A binder for this site has to cover exposed hydrophobic side chains while also satisfying the hydroxyls, backbone groups, histidine and arginine that lie among them. The target is a rhodanese domain-containing protein from Candidatus Campbellbacteria.

Target sequence: MSEKIKSISAEEFKEKLGSGEFILVDVRAQSEHDQIKIAESIVVDVTSSDFLENLKKLDKSKKYLIYCASGARSGHTLSIMEEEGFAEAYDLDGGIMNYE

Starting minibinder, 94 residues: SEEEEIRRRREEYEELLRELERLRRSEDERVRRRAERLIELLKRIERRMEEAEREGKTGSREYAKLEDEMLMVKIVAEGRLPDVSPDDQRRRLQ

Structure prediction before any mutation:
Amino acid sequence: MSEKIKSISAEEFKEKLGSGEFILVDVRAQSEHDQIKIAESIVVDVTSSDFLENLKKLDKSKKYLIYCASGARSGHTLSIMEEEGFAEAYDLDGGIMNYE
Amino acid sequence: SEEEEIRRRREEYEELLRELERLRRSEDERVRRRAERLIELLKRIERRMEEAEREGKTGSREYAKLEDEMLMVKIVAEGRLPDVSPDDQRRRLQ
Repeated sequence: MSEKIKSISAEEFKEKLGSGEFILVDVRAQSEHDQIKIAESIVVDVTSSDFLENLKKLDKSKKYLIYCASGARSGHTLSIMEEEGFAEAYDLDGGIMNYE
Repeated sequence: SEEEEIRRRREEYEELLRELERLRRSEDERVRRRAERLIELLKRIERRMEEAEREGKTGSREYAKLEDEMLMVKIVAEGRLPDVSPDDQRRRLQ
């Protein structure tokens, strides 16, 4: 993966989130998001049948921070985003479970 | 119960393995090679999950990640997501 598309630590994720430059994306189910979330996010559920359609609607020139519960779903999403030509995207190593 | 959850999880593994074995017999060489890669990955995931189950670590972060990895194998096998590049497979799906 490129220097601008990679997994990052919770510390770096918090720093980038606080910058205001990034769009936050939760790739878990809506029900998971409703129970606990890092912050207000666009929910793009990786297990949904319309996941690819919804992901491709995102503006590929923007900057994204992506997370899930453990990092596995968001890591796979990150690989797809690189193949789709997204300019800059980072996921949270270890997911929300590792965020605090 | 935890015992019931482990039994259900292992049944899902067996079902996914059977589907991948069917795909490995495809006449399409690309489908066969992909199925073989996914079987190899799935078996590594299963070994790690069984080890964690024996050690009583089904509540760990690592076990939760393995559950998600198996889910991703299933979704890729069903054709709902693209297969990853070889480089990404080394980093994520191996």

The binder's third helix lies across target Val46, Thr47, Ser70, Arg73 and Met97, and the following loop reaches target Phe51, Leu52 and Ile80 before leading into a fourth helix. All structures and binding effects here are computed, and only experiments could confirm them. Each round alters the parent sequence, meaning the best design so far, and only improvements are carried forward.

Round 1 makes the loop replacement Arg80Met, removing an arginine that hydrogen-bonds to the backbone of target Thr47. Predicted affinity stands far below that of the parent sequence. No reliable bound arrangement emerges, perhaps because methionine lacks arginine's charge and polarity.

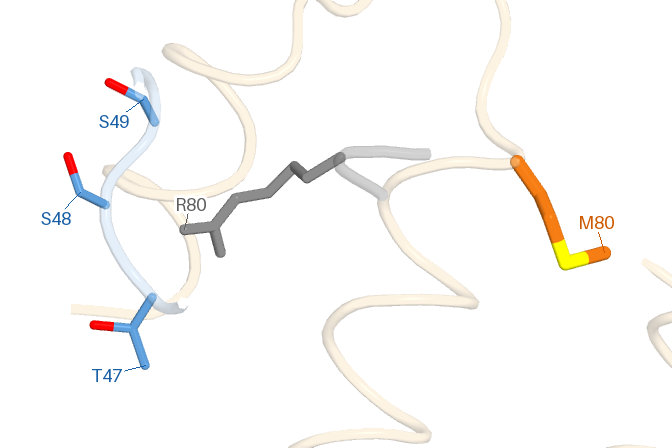
Arg80Met overlaid on the parent's pose, with the old side chain gray, the new one orange, and target Thr47, Ser48 and Ser49 blue. Here and below, any dashes link polar atoms that lie close in one sampled model; the description keeps to bonds found in a majority of the models.

Round 2 tries Val84Phe, at a loop valine resting against target Ser79. The change is computed to enhance affinity and is kept. Phe84 lies against target His76, which binder Leu81 now also touches. The larger aromatic side chain probably covers the histidine ring better.

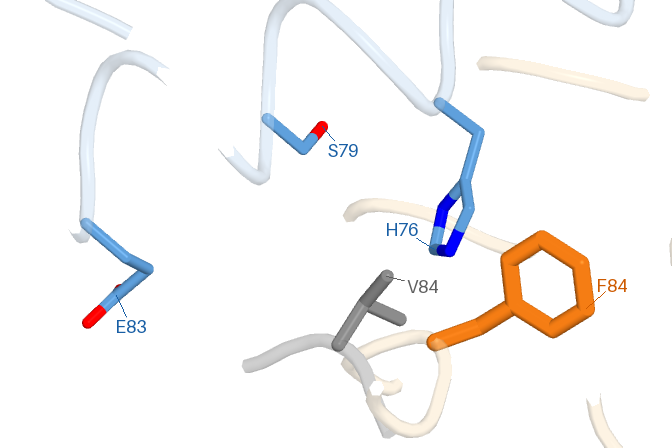
Val84Phe with target His76, Ser79 and Glu83.

Round 3 brings Leu81Gln, where the loop leucine contacts target Phe51, Leu52 and His76. Modelled binding is enhanced, and the replacement joins the parent sequence. Gln81 still touches target Phe51 and adds hydrogen bonds to target His76 and the Val46 backbone. Pairing these polar groups appears to outweigh the loss of two other hydrogen bonds, from binder Arg80 and the Pro82 backbone.

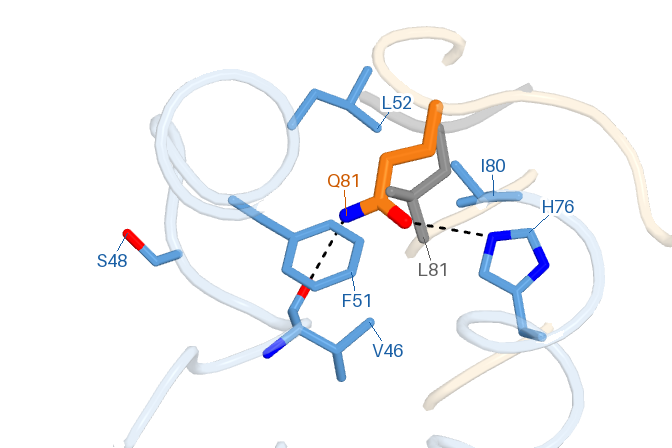
Leu81Gln among target Val46, Phe51, Leu52 and His76.

Round 4 tests Asp68Phe+Arg80Tyr. Asp68, on the third helix, hydrogen-bonds to target Ser70 and forms a salt bridge with target Arg73, while Arg80 now only grazes target Leu52. The variant is predicted to be a far weaker binder, and it cannot be placed with confidence. Losing the charge pair is a plausible cause, but the two replacements cannot be separated.

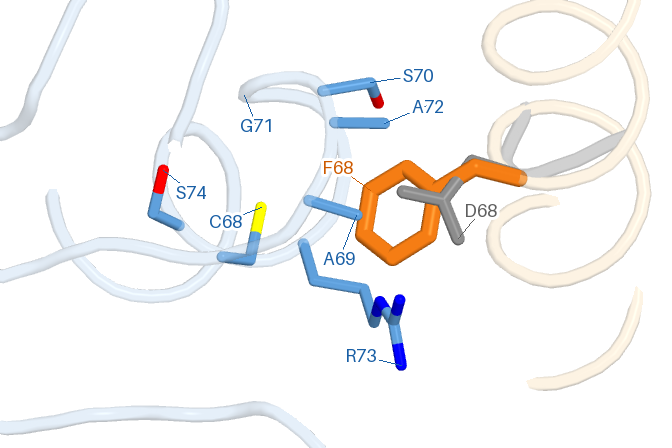
Asp68Phe overlaid on the parent's pose, near target Ser70, Ala72 and Arg73.

Round 5 makes Gln81Trp, replacing the glutamine that links target Val46 and His76. This pushes computed binding sharply downward, leaving no dependable model of the complex. Tryptophan is probably too bulky and cannot reproduce the amide's two hydrogen bonds.

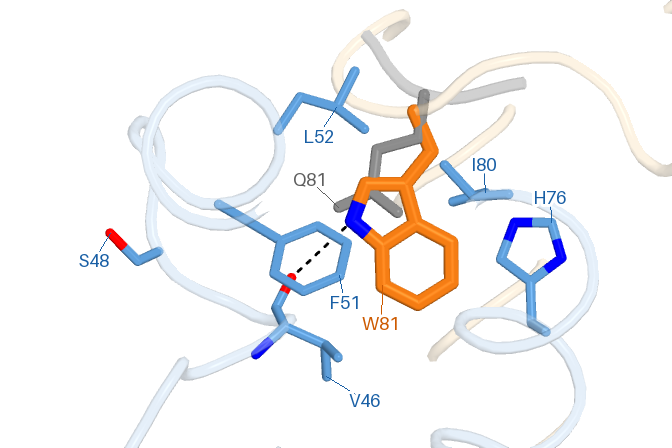
Gln81Trp among target Val46, Phe51 and His76.

Round 6 tries Pro82Leu, at a loop proline nestled against target Leu52 and Ile80. It is expected to render the binder far less potent, and the bound geometry is uncertain. Since leucine is also hydrophobic, proline's shape and backbone restraint may be what matter.

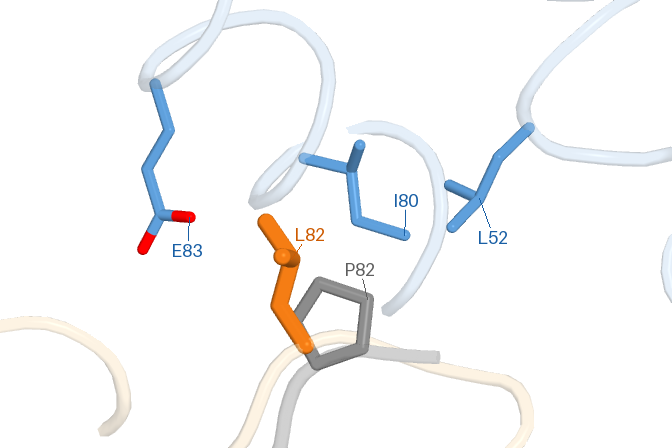
Pro82Leu with target Leu52, Ile80 and Glu83.

Round 7 introduces Arg61Ile+Arg91Val. Arg61, on the third helix, hydrogen-bonds to target Asn98 and the Met97 backbone, and Arg91, on the fourth, brushes target Met1. Predicted affinity falls far below the parent's. Ile61 touches the same partners without hydrogen bonds, Val91 makes no lasting contact, and binder Arg92 loses its bond to the target Ala72 backbone. These polar losses may explain the drop, though neither replacement is tested alone.

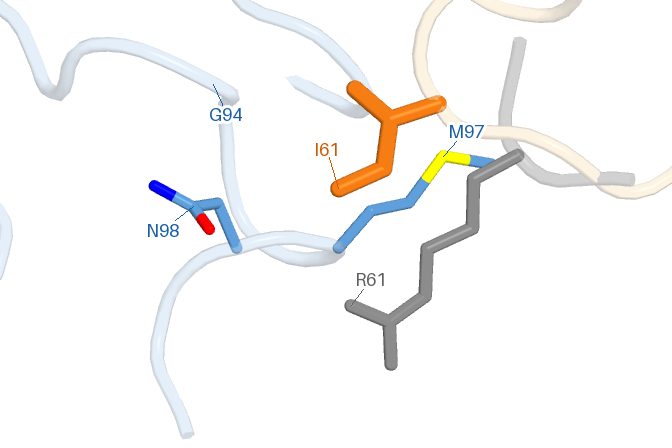
Arg61Ile with target Gly94, Met97 and Asn98.

Round 8 makes Asp83Asn+Phe84Asn, at two loop residues that only skim target His76 in the current model. The pair is computed to reduce affinity greatly, and no convincing complex forms. Removing the ring or the charge might unsettle the loop, but such light contacts explain little.

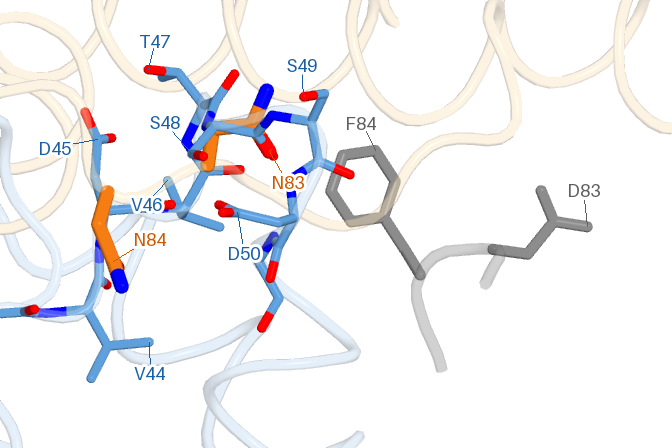
Asp83Asn+Phe84Asn overlaid on the parent's pose, with target Val43 through Phe51.

Round 9 tests Asp88Asn+Arg91Ser on the fourth helix. Asp88 lightly touches target Gly75, His76 and Ser79, and Arg91 grazes target Met1. Modelled binding is greatly diminished, with no trustworthy placement. The slight original contacts do not account for so large a loss.

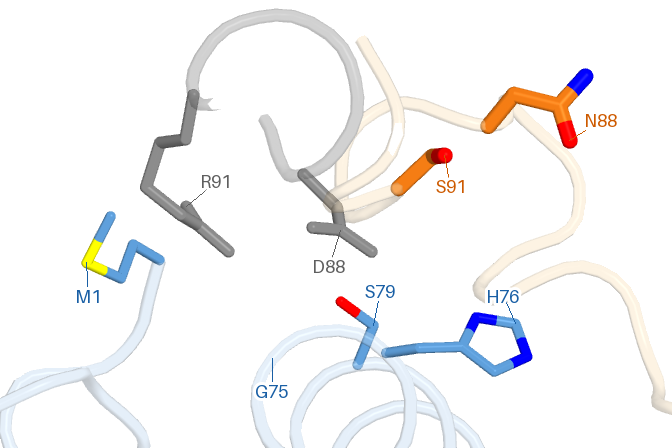
Asp88Asn+Arg91Ser overlaid on the parent's pose, with target Met1, Gly75, His76 and Ser79.

Round 10 tries Asp87Ser, at a fourth-helix aspartate that just reaches target Met1. The variant is predicted to bind about as well as the parent sequence and is not kept. Ser87 has no persistent partner, suggesting that this contact contributes little.

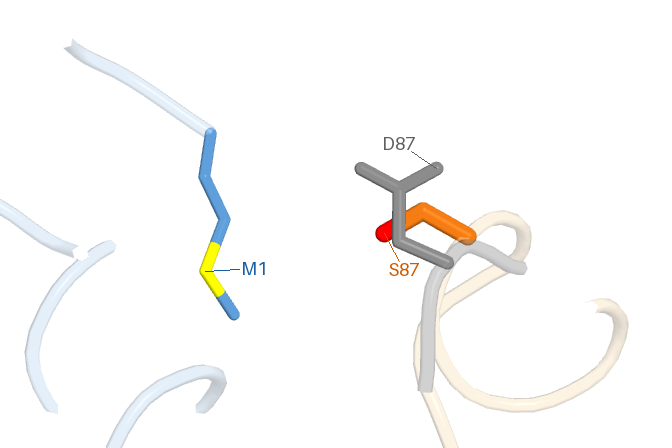
Asp87Ser with target Met1.

Round 11 brings Gly59Arg+Gln89Met, in the loop before the third helix and on the fourth helix, respectively. Neither original residue has a steady target partner. The pair pushes computed binding upward and enters the parent sequence. The new residues also make no lasting contact, so the interface does not explain the gain, although an effect on the binder's own fold is possible.

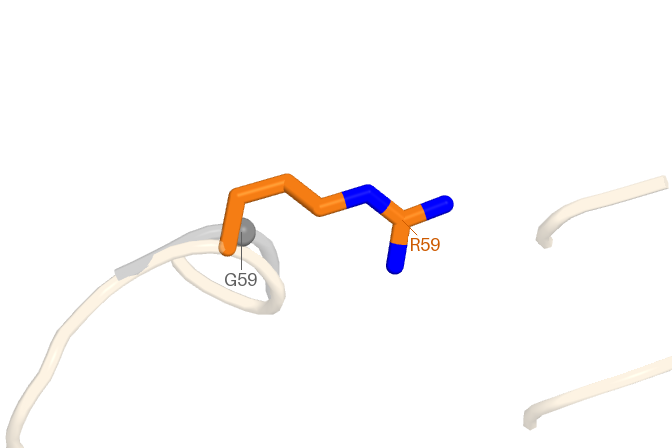
Gly59Arg, with no target residue near enough to draw.

Round 12 makes Ile75Leu+Ser85Val. Ile75, on the third helix, sits against target Thr47, and Ser85, in the loop, brushes target Ser79. The pair is expected to render the binder far less potent. No reliable complex emerges, and either replacement could be responsible.

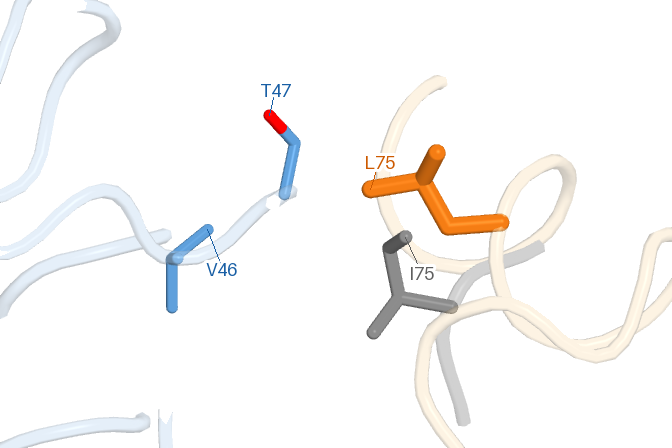
Ile75Leu with target Val46 and Thr47.

Round 13 tests Lys65Glu+Gln81Leu. Lys65, on the third helix, leans on target Ser70, while Gln81 hydrogen-bonds to target Val46 and His76. Predicted affinity stands far below the parent's. Glu65 keeps the serine contact, and Leu81 touches target Phe51, Leu52 and His76 without hydrogen bonding. Round 3 suggests that losing the glutamine contributes, and the charge reversal may add to the cost.

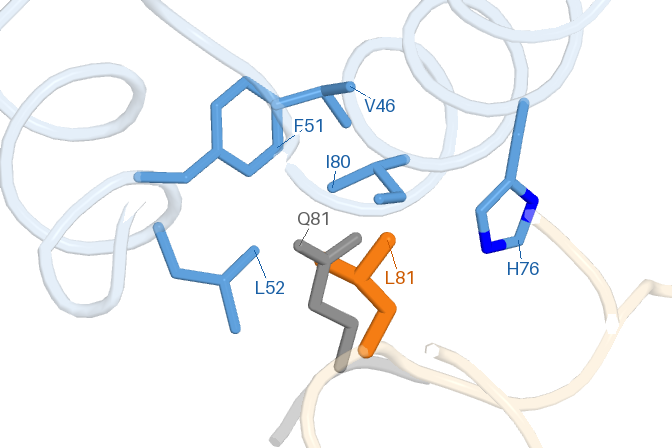
Gln81Leu among target Val46, Phe51, Leu52 and His76.

Round 14 tries Ser85Val alone, at the serine that skims target Ser79. It is computed to be a strongly affinity-reducing change. Val85 has no steady contact, and binder Arg92 loses its hydrogen bond to target Ala72. A branched, nonpolar residue may disturb the turn into the fourth helix.

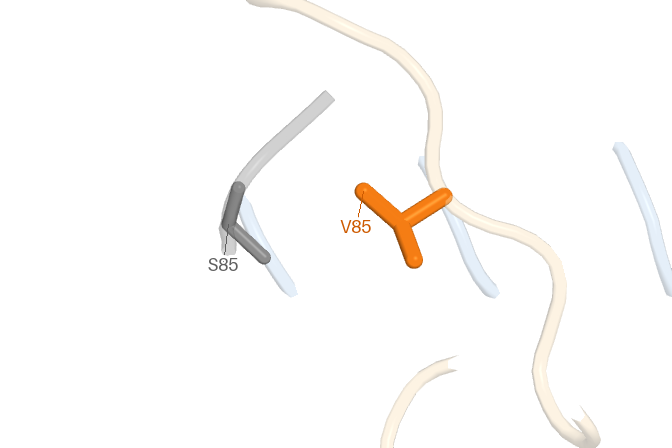
Ser85Val, with the parent overlaid on the new pose and no target residue near enough to draw.

Round 15 introduces Lys65Glu+Ile75Leu, at residues touching target Ser70 and Thr47, respectively. Modelled binding is greatly diminished. Both new side chains keep those partners, so the contacts offer no clear explanation, though altered charge or shape could matter.

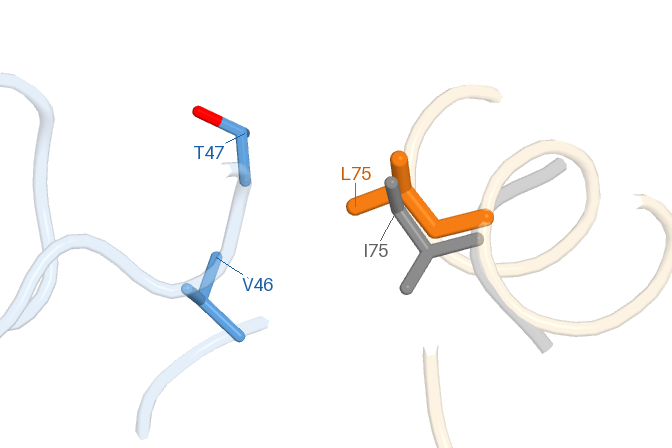
Ile75Leu beside target Val46 and Thr47.

Round 16 makes Ile75Leu alone, exchanging the isoleucine on target Thr47 for its isomer. The variant is predicted to be a far weaker binder. Leu75 still meets that threonine, but binder Leu71 no longer does, suggesting that the position of the side-chain branch governs the fit. This replacement could suffice to explain rounds 12 and 15.

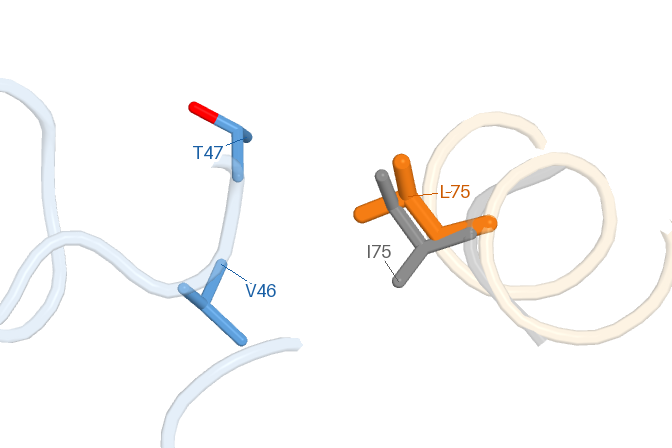
Ile75Leu near target Val46 and Thr47.

Round 17 tests Gln81Leu+Ser85Val, replacing the glutamine bonded to target Val46 and His76 and the serine near target Ser79. The pair pushes computed binding steeply downward. Leu81 touches only target Phe51 and Leu52, Val85 has no lasting partner, and binder Arg92 again loses its hydrogen bond. Rounds 3 and 14 suggest that both replacements contribute.

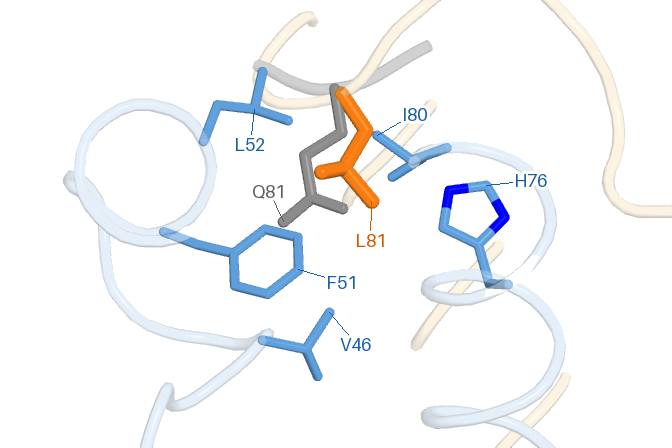
Gln81Leu with target Val46, Phe51, Leu52 and His76.

The best design carries Gly59Arg+Leu81Gln+Val84Phe+Gln89Met. It is predicted to bind far better than the starting design, with a confidently modelled interface.

Final sequence: SEEEEIRRRREEYEELLRELERLRRSEDERVRRRAERLIELLKRIERRMEEAEREGKTRSREYAKLEDEMLMVKIVAEGRQPDFSPDDMRRRLQ

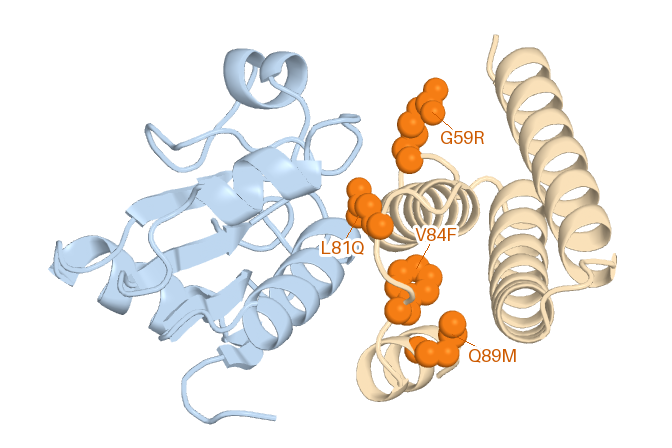
The final complex, with the target pale blue, the binder pale orange and the changed side chains as orange spheres.

The predictions favor a binder that combines closely fitted nonpolar groups with well-placed polar ones. On the third helix, Arg61 hydrogen-bonds to target Met97 and Asn98, and Asp68 pairs with target Ser70 and Arg73, although each is changed only alongside another residue. Binder Met72 covers target Val46, Arg73 and His76, while Leu71 and a beta-branched Ile75 cover target Thr47. In the loop, the models prefer an amide at position 81 to link the target's Val46 backbone and His76, proline at 82 against target Leu52 and Ile80, and an aromatic ring at 84 against target His76. A small polar Ser85 may help position binder Arg92 at the target Ala72 backbone, and Arg59 and Met89 are favored as a pair for unclear reasons.

The predictions argue against leucine at binder position 75, methionine at 80, leucine or tryptophan at 81, leucine at 82 and valine at 85. At this site, a similar or more hydrophobic side chain often lowers predicted affinity, even at a position that hardly meets the target.